Redesigning a minibinder against adenine phosphoribosyltransferase

The target is adenine phosphoribosyltransferase from Alphaproteobacteria: MKEYETLDSLKNLVRAIPDYPKSGIMFRDITTLLSNPEGFKATVSGLCKPYKIGSIDTVVAIEARGFILGGAMADRLACGFVPLRKKGKLPYNTITQEYTLEYGTDAIEIHADAIDTNARVVIVDDLIATGGTAEASVKLIKQFSENIVGASFVIDISMLGGRQKLEKMGYNCNVLIEY

The starting design is a helical minibinder of 75 residues: QSPEEENREIAERLVEALEAGDYDEAQKLAAEFLERGPENAVKVIKNYSKDDYTALQLYQIFRSEGGKAFREALQ

Folding the sequences together gives this model.
């Protein structure tokens, strides 16, 4: 576990598949990071690092790989876990946040009773790129609580600006691996 | 049909091809789109991606097809 304490050591666990799915593309596969027991423990520890046990009420995770990380984080931080899903995936009463694309819309949902007023919330996903889904997640959570403590991501595609978008909105972003 | 409408149609087809796993079509459309200008490819990633995985796929294919010119447009 201590061998993977740096961003570079975690990055070495991410499988690089050249020419997948097509020639000239380097696919970054985090399954090798997740399946490695020391890598997974270090990943969850890194995602939790900015947050003190007892300081967070809820980890909100974005489907689907965010659930894996968010469940582990919530256990580590001794708090609750709340999933965000694409519209239509959650049963029971939901609140929906739409976000507009140039040629359409998409939406995410949360249970209407998911988050207590003023809950101290952390957002988690495995990847941030343009940050559109993370921004929509912030809007959903703010219908319950203004107290978004931060957001954690395993991978940041830094040139696509998603981290910067959240930081301009006033939220601290914790990222483990930058590409 | 205006150049902006043509760009939108190609961008929609490109995203649809990627989502369907039609990477041969996606590669062809990405190359065609880059001939119109690498700055347009950056706009496609930012404005047409329904989620960050779609954004990543577009980024990777445009990076592959556009090389140095695309990377410079991102900066």
């Amino acid at each position: 576990m201590k061998e993977y304490e740096t961003l570079d050591s975690l990055k070495n666990l991410v499988r690089a598949i050249p020419d997948y799915p097509k020639s000239g593309i380097m696919f970054r596969d985090i399954t090798t990071l997740l399946s490695n027991p020391e890598g997974f423990k270090a990943t969850v520890s890194g995602l939790c690092k900015p947050y003190k046990i007892g300081s967070i009420d809820t980890v909100v995770a974005i489907e689907a790989r965010g659930f894996i990380l968010g469940g582990a984080m919530a256990d580590r931080l001794a708090c609750g876990f709340v999933p965000l899903r694409k519209k239509g995936k959650l049963p029971y009463n939901t609140i929906t946040q739409e976000y507009t694309l140039e040629y359409g819309t998409d939406a995410i949902e949360i249970h209407a009773d998911a988050i207590d007023t003023n809950a101290r919330v952390v957002i988690v996903d495995d990847l941030i790129a343009t940050g559109g889904t993370a921004e929509a997640s912030v809007k959903l959570i703010k219908q319950f609580s203004e107290n978004i403590v931060g957001a954690s991501f395993v991978i940041d595609i830094s040139m696509l600006g998603g981290r910067q978008k959240l930081e301009k909105m006033g939220y601290n972003c914790n990222v483990l691996i930058e590409y | 049909q205006s150049p902006e409408e043509e760009n939108r149609e190609i961008a929609e087809r490109l995203v649809e091809a990627l989502e369907a796993g039609d990477y041969d079509e996606a590669q062809k459309l990405a190359a065609e789109f880059l001939e119109r200008g690498p700055e347009n490819a950056v706009k496609v990633i930012k404005n047409y991606s329904k989620d960050d995985y779609t954004a990543l796929q577009l980024y990777q294919i445009f990076r592959s097809e556009g090389g140095k010119a695309f990377r410079e447009a991102l900066q």

The site centres on the target's loop from D126 to G131, with R65 nearby. Around it lie a hydrophobic patch (I157, M159 and L160), a loop carrying E102 and Y103, and another running from P21 to I25. All structures and binding effects here are computed estimates that experiments would have to confirm. Each variant is made from the best design so far, the incumbent, and compared with it.

The first variant combines Q27->K, Y48->L and Y53->N. Binder Q27 grazes target K22 and S23, Y48 meets target E102 and Y103, and Y53 hydrogen-bonds to target R65 and D126. It scores below the starting design and is dropped. The model cannot place it reliably, perhaps because two interface rings are lost together.

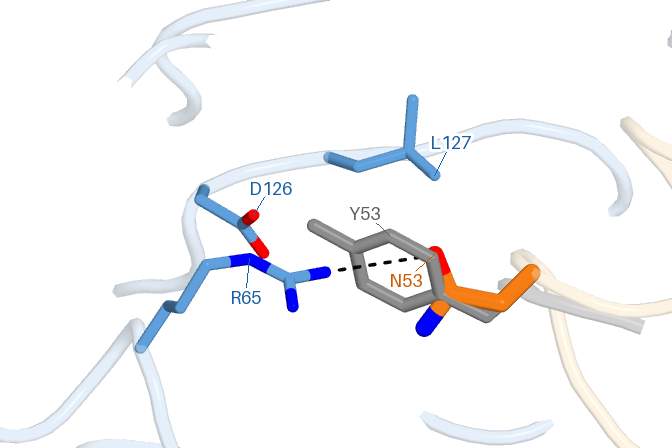
Y53->N beside target R65, D126 and L127, with the old side chain gray, the new one orange and target residues blue. Dashes in these pictures mark polar contacts in a single prediction; the discussion ignores those that don't recur across predictions.

N47->K changes a residue that pairs backbone to backbone with target E102. The substitution is computed to be unfavorable and is discarded. No dependable pose emerges, and since lysine could make the same backbone bond, the cause is unclear.

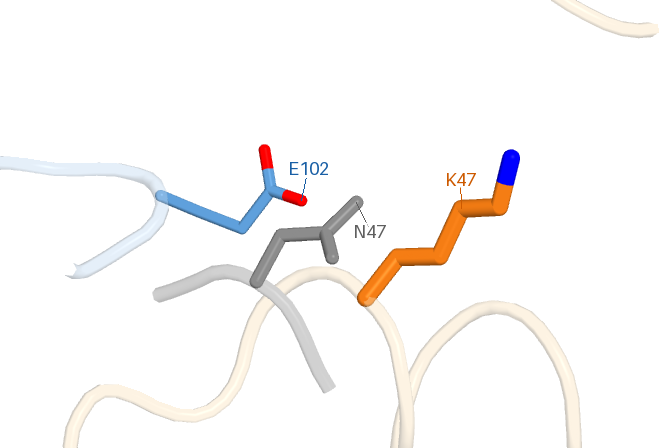
N47->K beside target E102.

In helix 4, Q60->L replaces a glutamine that touches target I25 and hydrogen-bonds to the backbone of target M26. It scores level with the starting design, which stays. Leucine lies against target I25 and F27, so nonpolar contact may offset the lost bond.

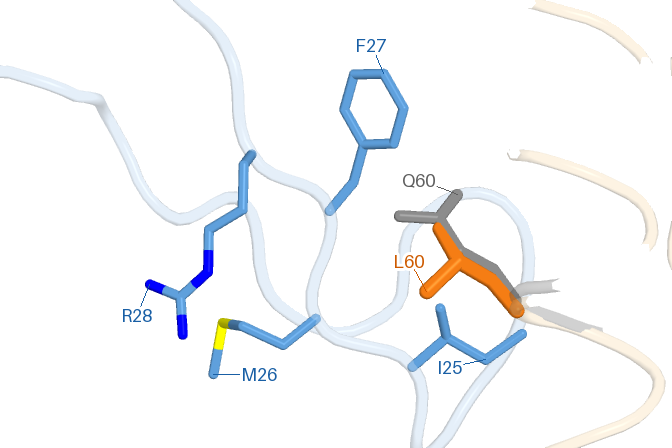
Q60->L with target I25, M26, F27 and R28.

K46->F alters a helix 3 lysine that only brushes target T130 and L160. This variant is more likely to bind, by the model, and becomes the incumbent. The ring settles against both residues, and binder Y59 gains contact with target M159. Phenylalanine probably suits the edge of the hydrophobic patch better than a flexible, charged chain.

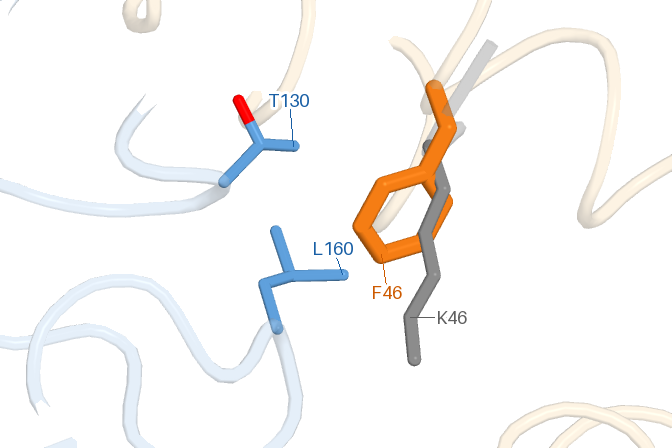
K46->F with target T130 and L160.

L56->N puts a polar group where leucine rests on target L127 and I157. The prediction hardly moves, and leucine stays. Asparagine keeps both neighbours, suggesting that this position need not be hydrophobic.

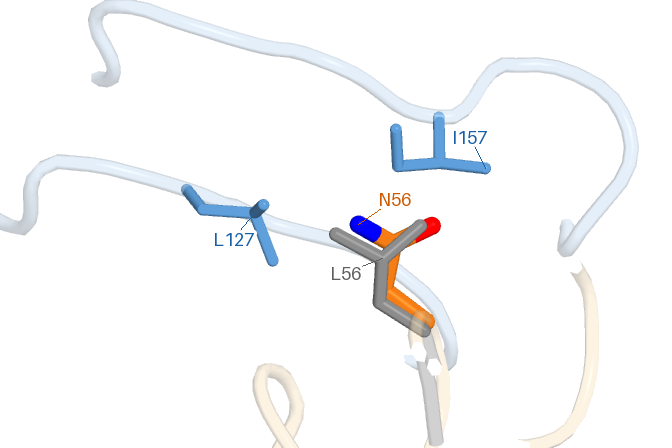
L56->N with target L127 and I157.

Y53->H, L56->E and Q60->N come together in helix 4. In the incumbent, Y53 touches target R65 and L127 but lacks its earlier hydrogen bonds, L56 meets target L127 and I157, and Q60 meets target I25 and M26. The variant scores above the incumbent and replaces it. H53 hydrogen-bonds to target R65 and D126, E56 keeps leucine's neighbours, and N60 retains only target I25. Binder D52 adds bonds to target G132 and T133. The smaller ring may let the helix seat better, though no substitution is isolated.

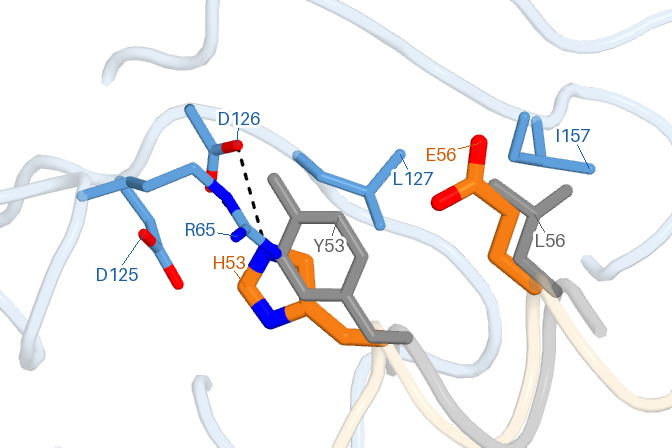
Y53->H and L56->E with target R65, D125, D126, L127 and I157.

Next come E12->R, E16->K and S64->A. Binder E12 leans on target Y103, E16 has no steady partner, and S64 touches target G24 and bonds to the backbone of target S23. The set is computed to be favorable and is carried forward. R12 keeps target Y103, while A64 trades the bond for contact with target I25. These contacts explain little, but a less negative helix 1 might suit the region around target E102.

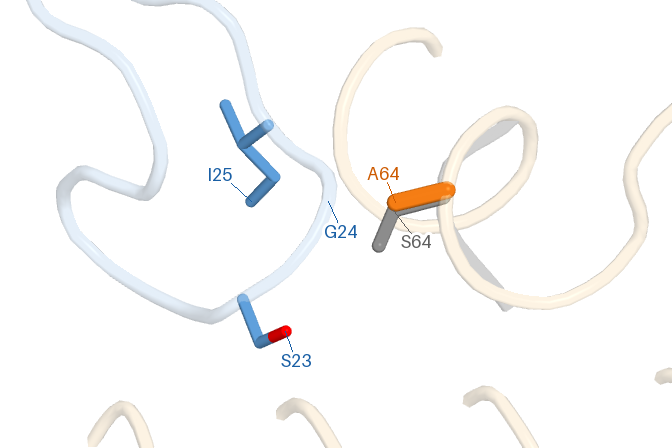
S64->A with target S23, G24 and I25.

Another variant joins Q27->S, F33->L, Y48->W and T54->E. Binder Q27 contacts target K22 and Y48 lies against target E102 and Y103, while F33 and T54 make no lasting contact. By the model it is more likely to bind, and all four substitutions are kept. S27 and W48 hold the same partners, binder R8 gains a bond to the backbone of target E102, and D52 regains contacts with target G131 and T133 lost in the previous step. Tryptophan's broader ring may help, but the credit cannot be divided.

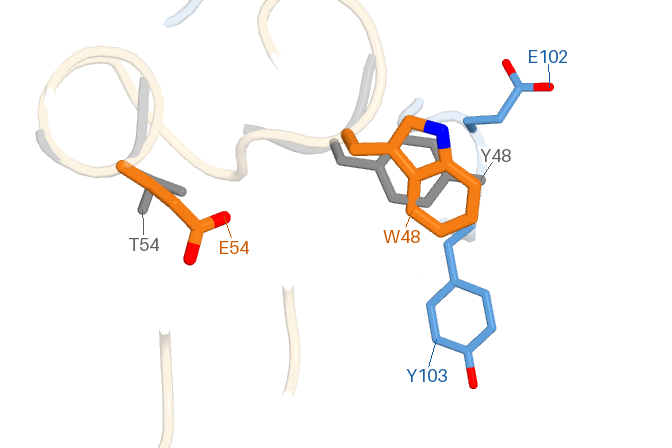
Y48->W and T54->E with target E102 and Y103.

R12->V, Y23->K and E56->W change residues touching, respectively, target Y103, P21, and the L127 and I157 pair. The variant scores far below the incumbent and is dropped. V12 loses target Y103, K23 bonds to target Y20, and W56 reaches further, to target R28 and I155. Binder D52 lets go of target G131 through T133. The lost Y103 contact or tryptophan's bulk could outweigh the new contacts.

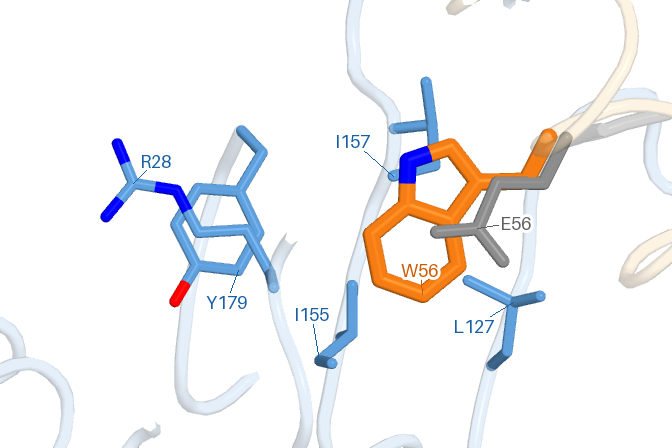
E56->W with target R28, L127, I155, I157 and Y179.

K16->T, I45->S and L74->A follow. Binder K16 has no stable partner, I45 rests on target L160, and L74 covers target M159 and L160. The combination is computed to be strongly unfavorable and is discarded. Its pose is uncertain, plausibly because two smaller side chains leave the hydrophobic patch poorly covered.

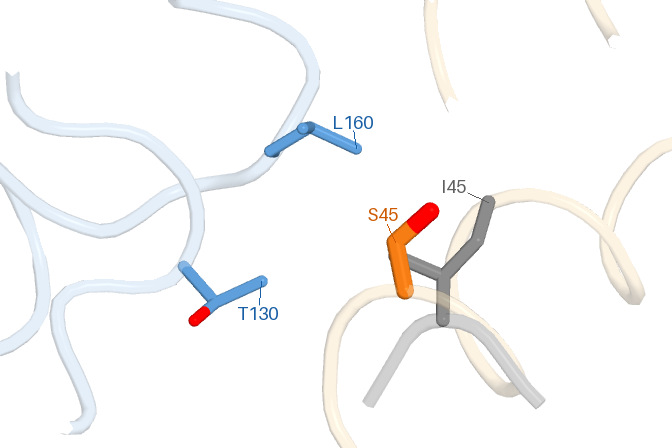
I45->S with target T130 and L160.

The next variant carries D52->P, N60->Y, I61->L and L74->I. Binder D52 hydrogen-bonds along the target backbone from A129 to T133, N60 and, faintly, I61 touch target I25, and L74 meets target M159 and L160. It is far less likely to bind, by the model, and the incumbent stands. P52 touches only target L127, Y60 and L61 make glancing contacts, and I74 loses target L160. Proline is the likeliest cause, since a loop lined with backbone NH groups can cradle a carboxylate, and proline offers none.

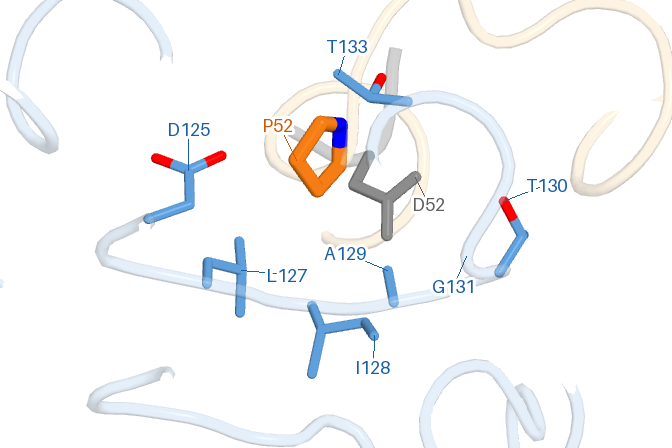
D52->P with target D125, L127 through G131, and T133.

K16->L, I45->V and E56->V replace the partnerless lysine, the isoleucine on target L160 and the glutamate on target L127 and I157. The variant scores about the same and is not adopted. V45 still reaches target L160, while V56 only skims its neighbours, so close contact at 56 appears optional. Binder D52 again releases target G131 through T133, suggesting that this end of its network is dispensable.

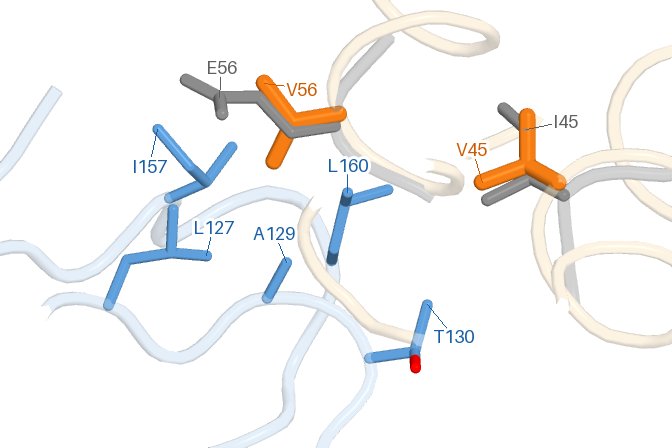
E56->V and I45->V with target L127, A129, T130, I157 and L160.

N47->K returns alongside L18->V and S49->A. Binder N47 has its backbone bond to target E102, L18 lacks a steady target contact, and S49 grazes target L101. The computed effect is neutral, leaving the incumbent in place. K47 preserves the backbone bond, so lysine's earlier penalty seems to depend on the surrounding sequence.

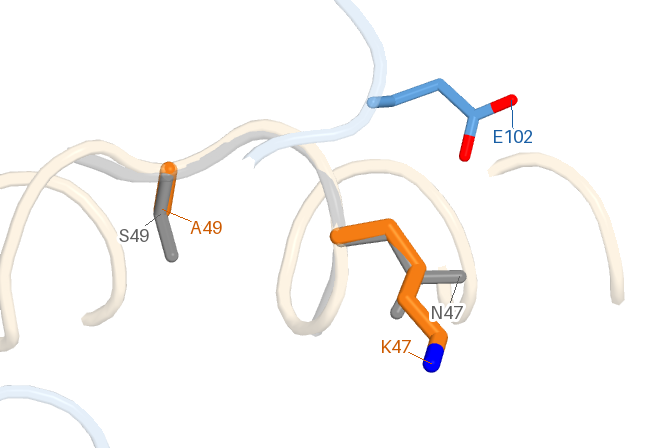
N47->K and S49->A with target E102.

K16->R, S27->W and F46->Q change the free lysine, the serine against target K22 and the ring on target T130 and L160. Scoring far below the incumbent, the variant is set aside. W27 adds target I25 and R16 finds no partner, while Q46 nearly loses both neighbours. Since phenylalanine helps on its own, its removal probably matters most.

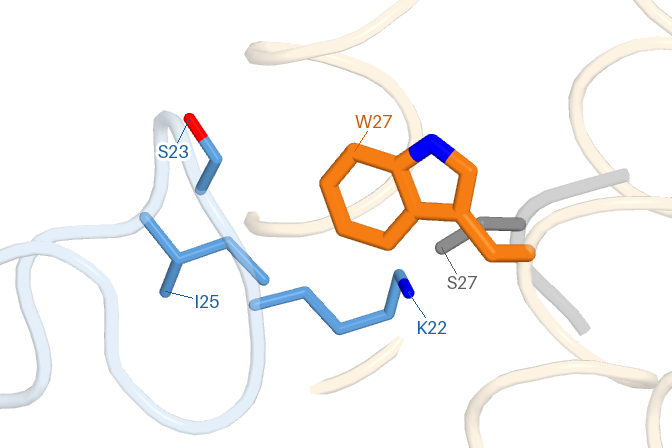
S27->W with target K22, S23 and I25.

R8->Y, I45->L, F46->R and L74->Q arrive together. Binder R8 forms a salt bridge with target E102, and the other three all contact target L160. This set is computed to be highly unfavorable and is dropped. Y8 and L45 make only faint contact, R46 has no steady partner, and Q74 keeps just target M159. Uncovering target L160 is a likely reason.

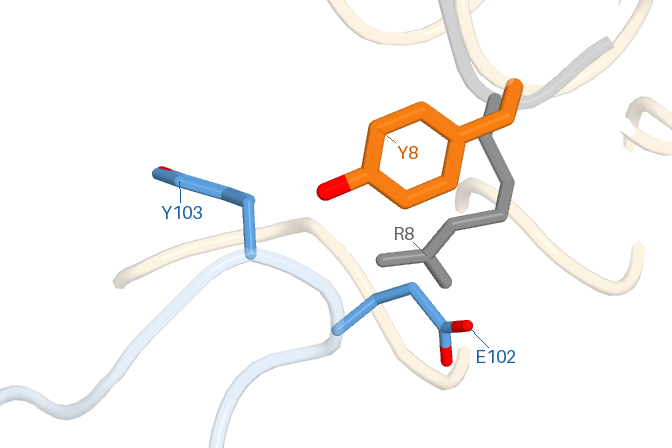
R8->Y with target E102 and Y103.

Then come K16->D, D24->N, Y59->Q and L74->V. Binder K16 remains unpaired, D24 forms a salt bridge with target K22, Y59 spans target I157, M159 and L160, and L74 shares the latter two. By the model, the variant is much less likely to bind, and it is discarded. No reliable placement is found. Thinner hydrophobic cover and the missing salt bridge could both contribute.

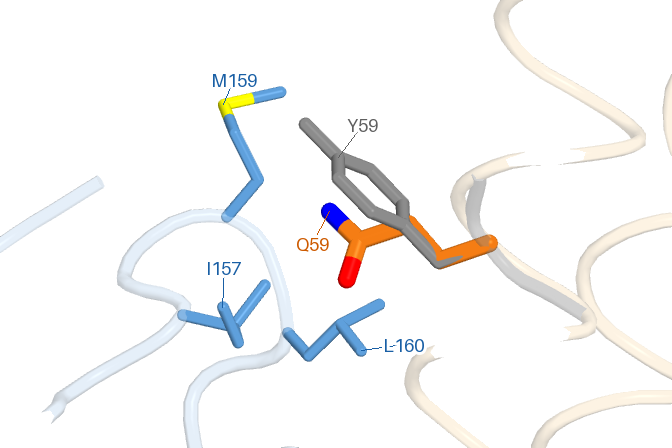
Y59->Q laid onto the earlier design's pose, with target I157, M159 and L160.

R8->S removes the arginine that bonds to both the side chain and the backbone of target E102. It scores on a par with the incumbent, which is retained. Serine makes no lasting contact, so the salt bridge apparently adds little, perhaps because water competes for both charges.

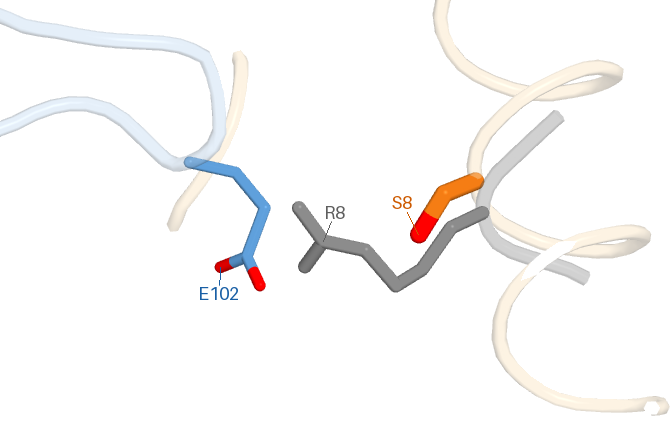
R8->S with target E102.

The best design carries E12->R, E16->K, Q27->S, F33->L, K46->F, Y48->W, Y53->H, T54->E, L56->E, Q60->N and S64->A. It scores far above the start, and its interface is predicted with confidence.

Its sequence is: QSPEEENREIARRLVKALEAGDYDEASKLAAELLERGPENAVKVIFNWSKDDHEAEQLYNIFRAEGGKAFREALQ

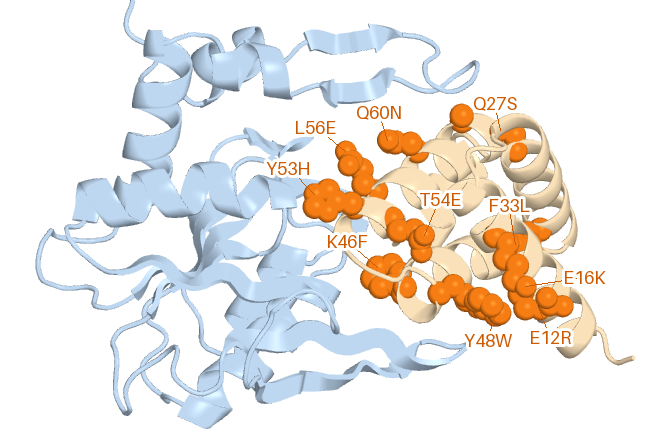
The final complex, with the target pale blue, the binder pale orange and side chains that differ from the start as orange spheres.

The predictions favor a binder that covers target I157, M159 and L160 with nonpolar or aromatic side chains at 45, 46, 59 and 74. Phenylalanine at 46 has the cleanest evidence, while the others are inferred from combined substitutions. They also favor aspartate at binder position 52, bonded to the target loop around A129 and T130, and a hydrogen-bonding ring such as histidine at 53, facing target R65 and D126. An aromatic residue at binder position 48 and a backbone bond from 47 complete the modelled interface at target E102 and Y103.

Binder positions 8, 56 and 60 look more forgiving, although large aromatics there appear only in variants that score far lower. By the model, the changes to avoid are proline at 52 and polar or very small side chains over the hydrophobic patch.